# Tuning a nanobody against a Microbulbifer ABM domain-containing protein

A glycine sits within a helix of the target, an ABM domain-containing protein from Microbulbifer, leaving a spot with no side chain. Around it, nonpolar residues mingle with charged ones. The binder addressing this surface is a 112-residue nanobody.

Target sequence: MIYVLIEREIAPDMQSNYEQAARKLLNHAYRTVGFIEGQTYTAKENPLRRFTLSKWQSDLHWEHWYTSEERRGQMALLKPMLKEDERITILEAASE

Starting nanobody: EVQLVESGGGLVQAGGSLRLSCVASGITEPPKAVAWYRQPPGNERDWVATIGEDITLYADSVKGRFTVSRDNAKNTLYLQMNSLEPEDTATYYCWDSYDDIWGQGTLVTVSS

Numbering runs sequentially along each chain, without an antibody scheme. All structures and binding effects here come from computer predictions, and none is measured.

The glycine is target Gly73, and the nanobody's CDR1 loop initially rests on it through Lys32. CDR2 reaches target Lys24 and the patch around Leu77 and Met81, CDR3 meets target Arg72 and Ala76, and framework Trp47 covers target Met14, Asn17, Pro80 and Met81. Each variant is built on the working design, the best one so far.

## Ser97 to Thr

The Ser97 to Thr variant is predicted to bind the target worse and is set aside. In CDR3, Ser97 makes a backbone hydrogen bond to target Arg72. Threonine instead packs against target Ala76 and Pro80 and hydrogen bonds with Ala76 and Lys79. Binder Lys32 and Thr50 lose their packing, so the new contacts may come at the price of a shifted fit.

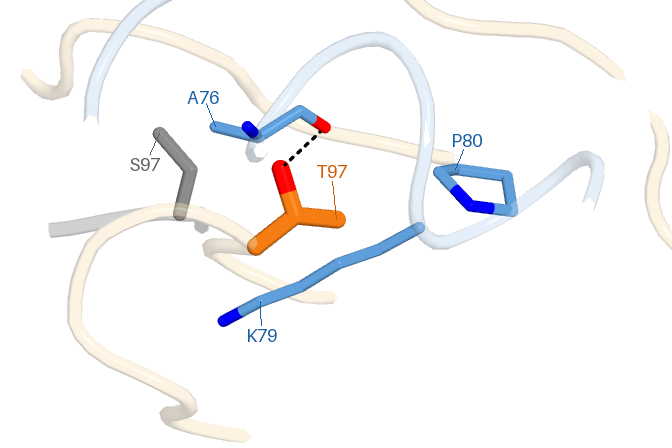
Ser97 to Thr near target Ala76, Lys79 and Pro80, with the old binder laid onto the new pose (old side chain gray, new orange, target blue). Each close-up shows one of several predicted models, with close polar atoms joined by dashes; only those that persist from model to model count as bonds in the text.

## Leu57 to Phe and Ser97 to Ala

Against the working design, this variant loses on predicted affinity and is dropped. In CDR2, Leu57 lies against target Gln20, Ala21, Leu77 and Met81; phenylalanine gains Asn17 but gives up Leu77. Ala97 trades the bond to target Arg72 for packing on Ala76. Neither mutation can be blamed individually.

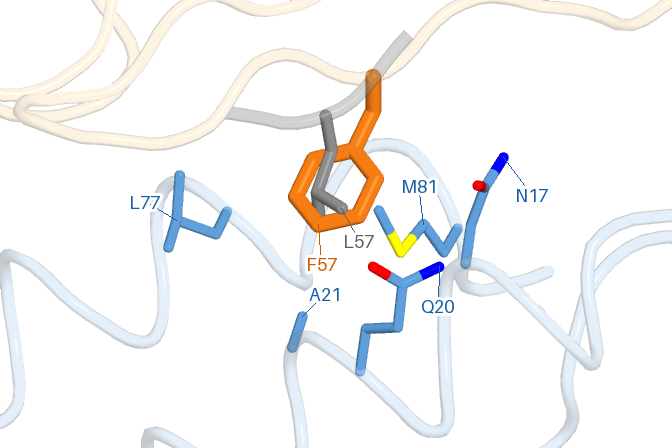
Leu57 to Phe with target Asn17, Gln20, Ala21, Leu77 and Met81.

## Asp54 to Asn

Change Asp54 to Asn and the nanobody ends up a far weaker binder in the model, so aspartate stays. This CDR2 residue leans on target Lys24 and hydrogen bonds to His28 and Gln74. With asparagine, no reliable pose emerges. Since the two are nearly the same shape, the negative charge beside the lysine probably matters.

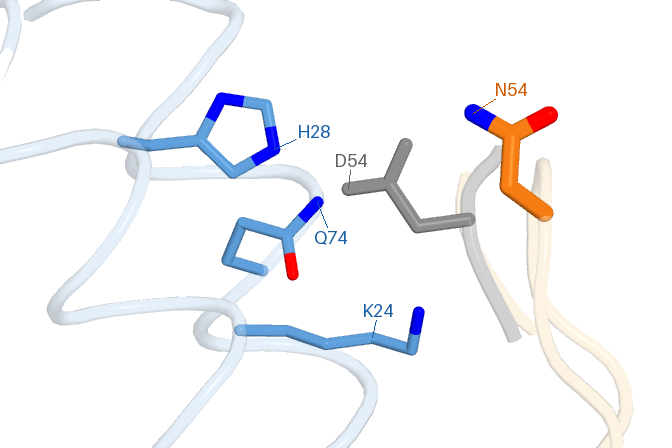
Asp54 to Asn with target Lys24, His28 and Gln74.

## Ile55 to Leu, Leu57 to Asn and Asp99 to Asn

The computed call for these mutations is greatly weakened binding, and none is kept. Ile55 packs against target Lys24 and Leu77, while Asp99 only grazes Arg72. The variant has no dependable pose. A polar Asn57 facing a largely nonpolar patch is a plausible cause, though it is not tested alone.

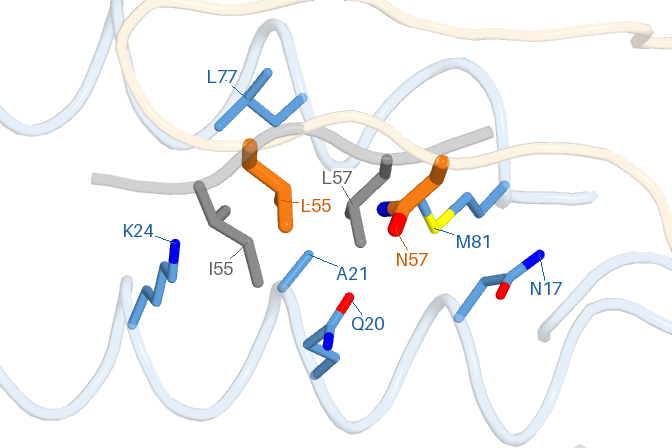
Leu57 to Asn and Ile55 to Leu with target Gln20, Ala21, Lys24, Leu77 and Met81.

## Asp54 to Ser and Tyr58 to Ser

Predicted affinity decreases sharply after these CDR2 mutations, and both are discarded. Ser54 scarcely reaches target Lys24 and lacks the bonds to His28 and Gln74. Ser58 retains tyrosine's backbone bond to target Asn17. That points toward the loss of aspartate, without clearing the other mutation.

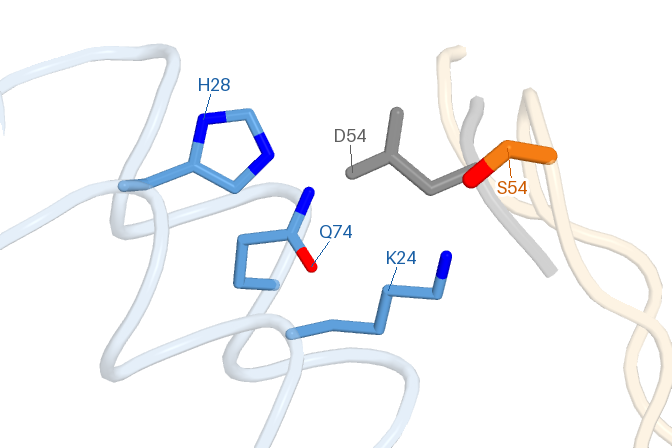
Asp54 to Ser with target Lys24, His28 and Gln74.

## Ser97 to Leu

The Ser97 to Leu variant is expected to bind worse, so serine remains. Leucine settles against target Ala76 and loses the backbone bond to Arg72, while binder Asp54 parts from target His28. As with threonine, extra bulk seems to disturb contacts farther away.

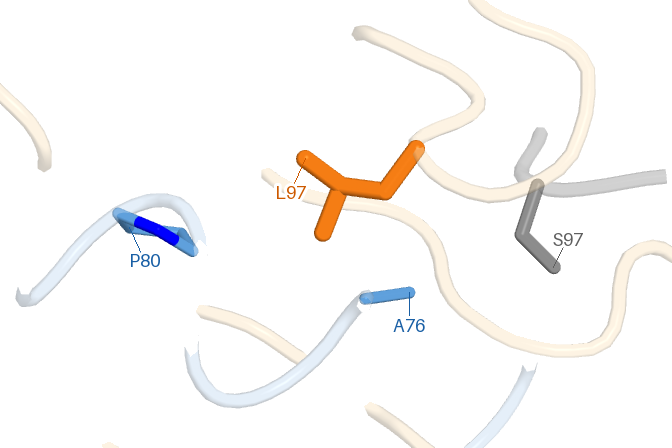
Ser97 to Leu with target Ala76 and Pro80.

## Leu57 to Ile

Against the working design, Leu57 to Ile loses heavily on modelled affinity and is rejected. Leucine's packing around target Ala21, Leu77 and Met81 gives way to an uncertain pose. Isoleucine is similarly hydrophobic but branches closer to the backbone, suggesting that shape counts here too.

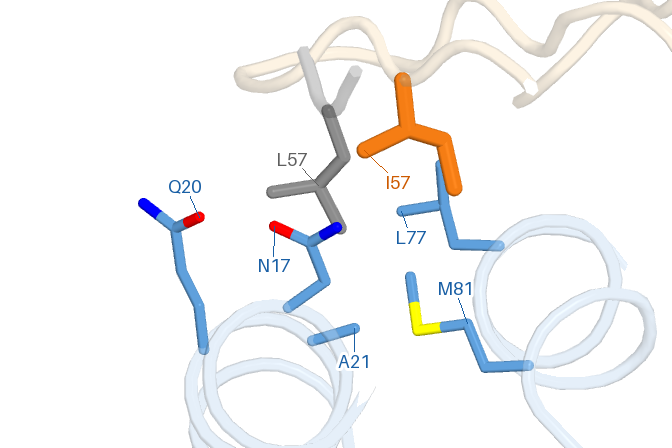
Leu57 to Ile with target Asn17, Gln20, Ala21, Leu77 and Met81.

## Lys32 to Asn and Tyr58 to Leu

Swap in Asn32 and Leu58 and the nanobody becomes a much weaker predicted binder; neither goes forward. Asn32 leaves target Gly73 to hydrogen bond with Glu69. Leu58 loses the bond to target Asn17, and binder Trp47 slips off Met14 and Asn17. Gains at one edge apparently fail to offset losses at the other.

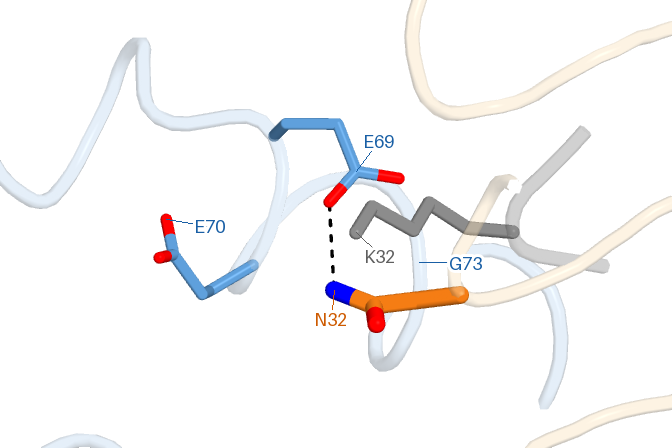
Lys32 to Asn with target Glu69, Glu70 and Gly73.

## Ala33 to Val, Thr50 to Ser and Asp99 to Asn

The model calls binding improved with these mutations, and the variant becomes the working design. In CDR1, Ala33 only brushes target Gly73 and Ala76, whereas valine packs against both and Leu77. Ser50 eases away from target Leu77, and Asn99 remains marginal. Binder Lys32 gains a salt bridge to target Glu70, while Asp54 lets go of His28. Valine plausibly fills the space over the glycine, but the credit belongs to the set.

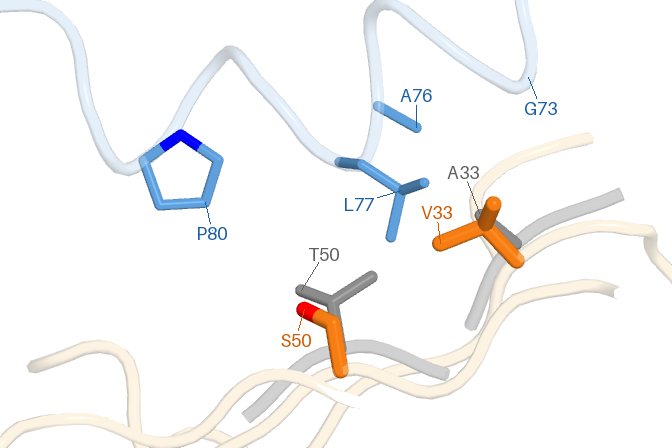
Ala33 to Val and Thr50 to Ser with target Gly73, Ala76, Leu77 and Pro80.

## Val33 to Thr, Ser50 to Phe and Tyr98 to Phe

Computed affinity falls steeply with these mutations, which are abandoned. No trustworthy pose remains. Thr33 could place a hydroxyl against nonpolar surface, Phe50 could crowd target Leu77, and Phe98 removes the hydroxyl of a CDR3 residue beside target Glu69 and Arg72. The effects cannot be separated.

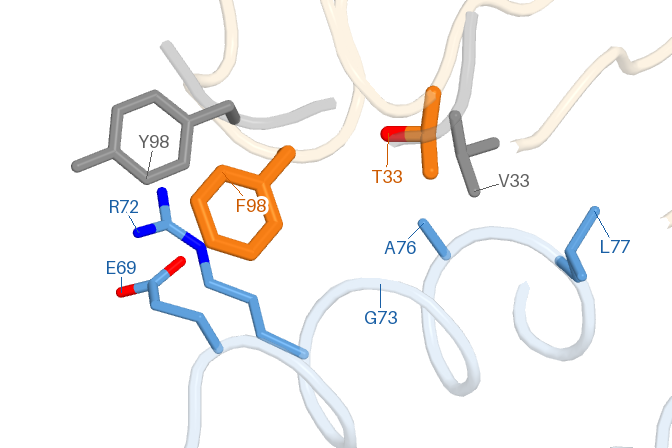
Tyr98 to Phe and Val33 to Thr with target Glu69, Arg72, Gly73, Ala76 and Leu77, the variant laid onto the earlier design's pose.

## Trp95 to Asp

The Trp95 to Asp variant is predicted to bind better and becomes the working design. In CDR3, tryptophan packs on target Ala76, while aspartate makes no lasting contact. Binder Tyr98 now reaches target Gly73. Binder Glu53 no longer sits near the like-charged target Glu70, though the Lys32 salt bridge also goes. Removing the large ring may let the loops settle, but the contacts do not fully explain the gain.

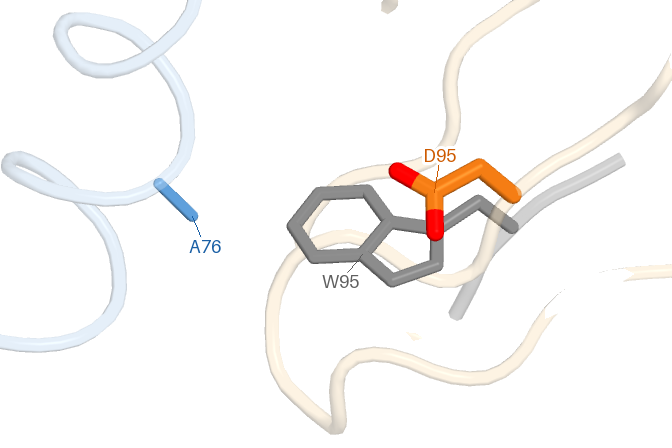
Trp95 to Asp with target Ala76.

## Ser97 to Gln and Tyr98 to Ile

Against the working design, this variant roughly ties on predicted affinity and is not adopted. Ser97 by now only skims target Ala76; glutamine packs there and hydrogen bonds to its backbone. Ile98 preserves tyrosine's backbone bond to target Arg72 and its packing on Arg72 and Gly73, so the aromatic ring looks dispensable in this pairing.

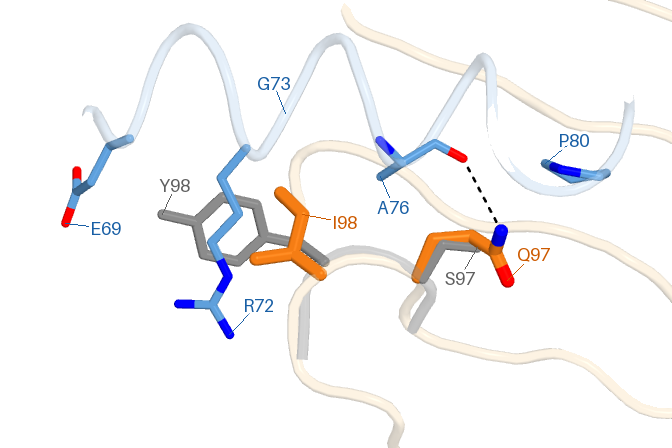
Tyr98 to Ile and Ser97 to Gln with target Arg72, Gly73 and Ala76.

## Val33 to Gly

Change Val33 to Gly and the nanobody is modelled as a weaker binder, so valine stays. Glycine hardly meets target Gly73 and Ala76 and misses Leu77, and binder Tyr98 loses its hold on target Arg72. This single mutation supports the idea that valine fills a gap and steadies neighboring contacts.

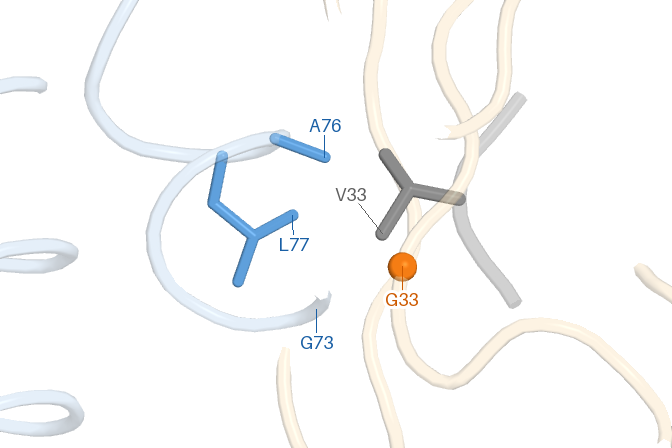
Val33 to Gly with target Gly73, Ala76 and Leu77.

## Leu57 to Gln

For Leu57 to Gln, the predicted call is much weaker binding, and leucine is retained. Glutamine replaces packing on target Gln20 and Met81 with hydrogen bonds to Gln20 and the Asn17 backbone. Those bonds must compete with water and seem a poor substitute for nonpolar cover.

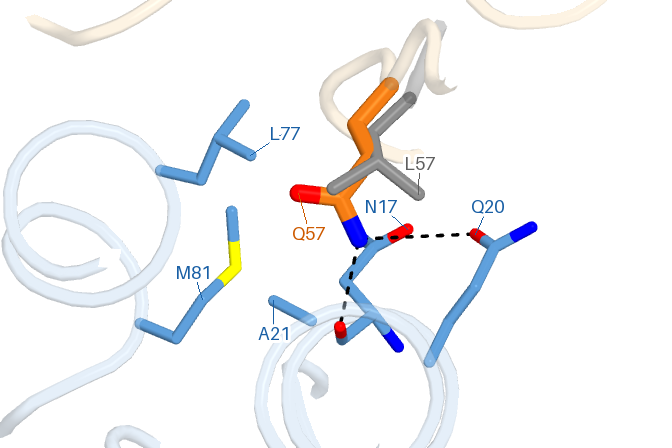
Leu57 to Gln with target Asn17, Gln20, Ala21, Leu77 and Met81.

## Pro31 to Leu and Ser50 to Thr

Expected affinity is about maintained with these mutations, leaving the working design unchanged. Neither proline nor leucine at CDR1 position 31 engages the target steadily. Thr50, like serine, just grazes target Leu77 and Pro80, consistent with the small effect.

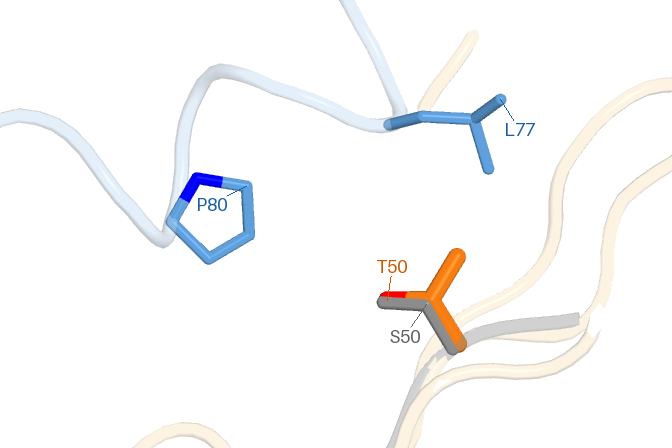
Ser50 to Thr with target Leu77 and Pro80.

## Leu57 to Phe and Ser97 to Ala, on the updated design

This variant is predicted to bind the target better and becomes the working design. Where leucine covers target Gln20 and Met81, phenylalanine also spans Asn17, Ala21 and Leu77. Ala97, like serine, only skims target Ala76.

The same pair fared worse earlier, when Phe57 missed Leu77 and Ser97 had a bond to Arg72 to lose. The intervening mutations probably change both the benefit and the cost.

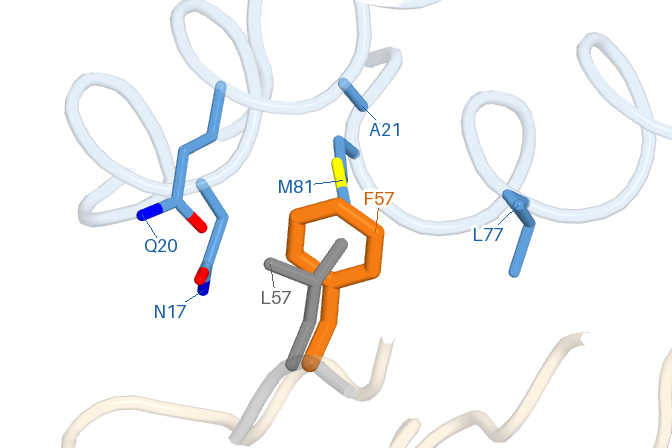
Leu57 to Phe with target Asn17, Gln20, Ala21, Leu77 and Met81.

## The resulting design

The best design overall carries Ala33 to Val, Thr50 to Ser, Leu57 to Phe, Trp95 to Asp, Ser97 to Ala and Asp99 to Asn. It is predicted to bind far better than the start, with a confidently modelled interface.

Final nanobody: EVQLVESGGGLVQAGGSLRLSCVASGITEPPKVVAWYRQPPGNERDWVASIGEDITFYADSVKGRFTVSRDNAKNTLYLQMNSLEPEDTATYYCDDAYNDIWGQGTLVTVSS

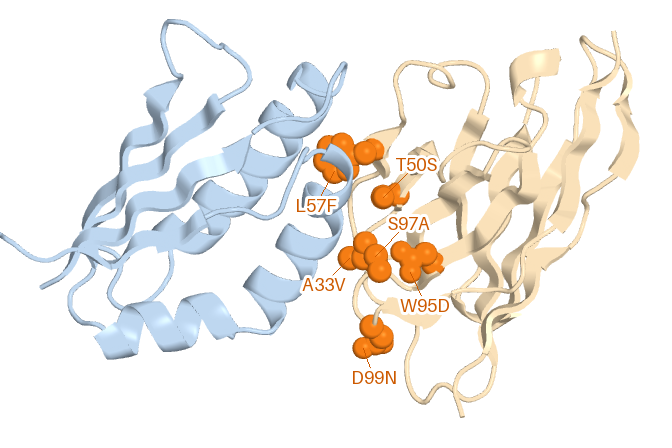
The final complex, with the target pale blue, the binder pale orange and mutated side chains as orange spheres.

## What this target wants

The predictions favor nonpolar cover over the target's helices. Binder position 33 suits a compact valine against target Gly73, Ala76 and Leu77. Position 57 suits leucine or, in the right background, phenylalanine across target Ala21, Leu77 and Met81. Trp47 and Ile55, retained throughout, pack beside it.

The favored polar anchors are Asp54, whose negative charge ends up in a salt bridge with target Lys24, and backbone bonds from binder positions 58 and 98 to target Asn17 and Arg72. Small residues suffice at 50 and 97, and aspartate is preferred to tryptophan at 95.

The predictions argue against neutralizing Asp54, removing the side chain at 33, or putting isoleucine or polar residues at 57. Extra contacts from larger residues at 97 bring no computed gain, so judge each mutation by what happens across the whole interface.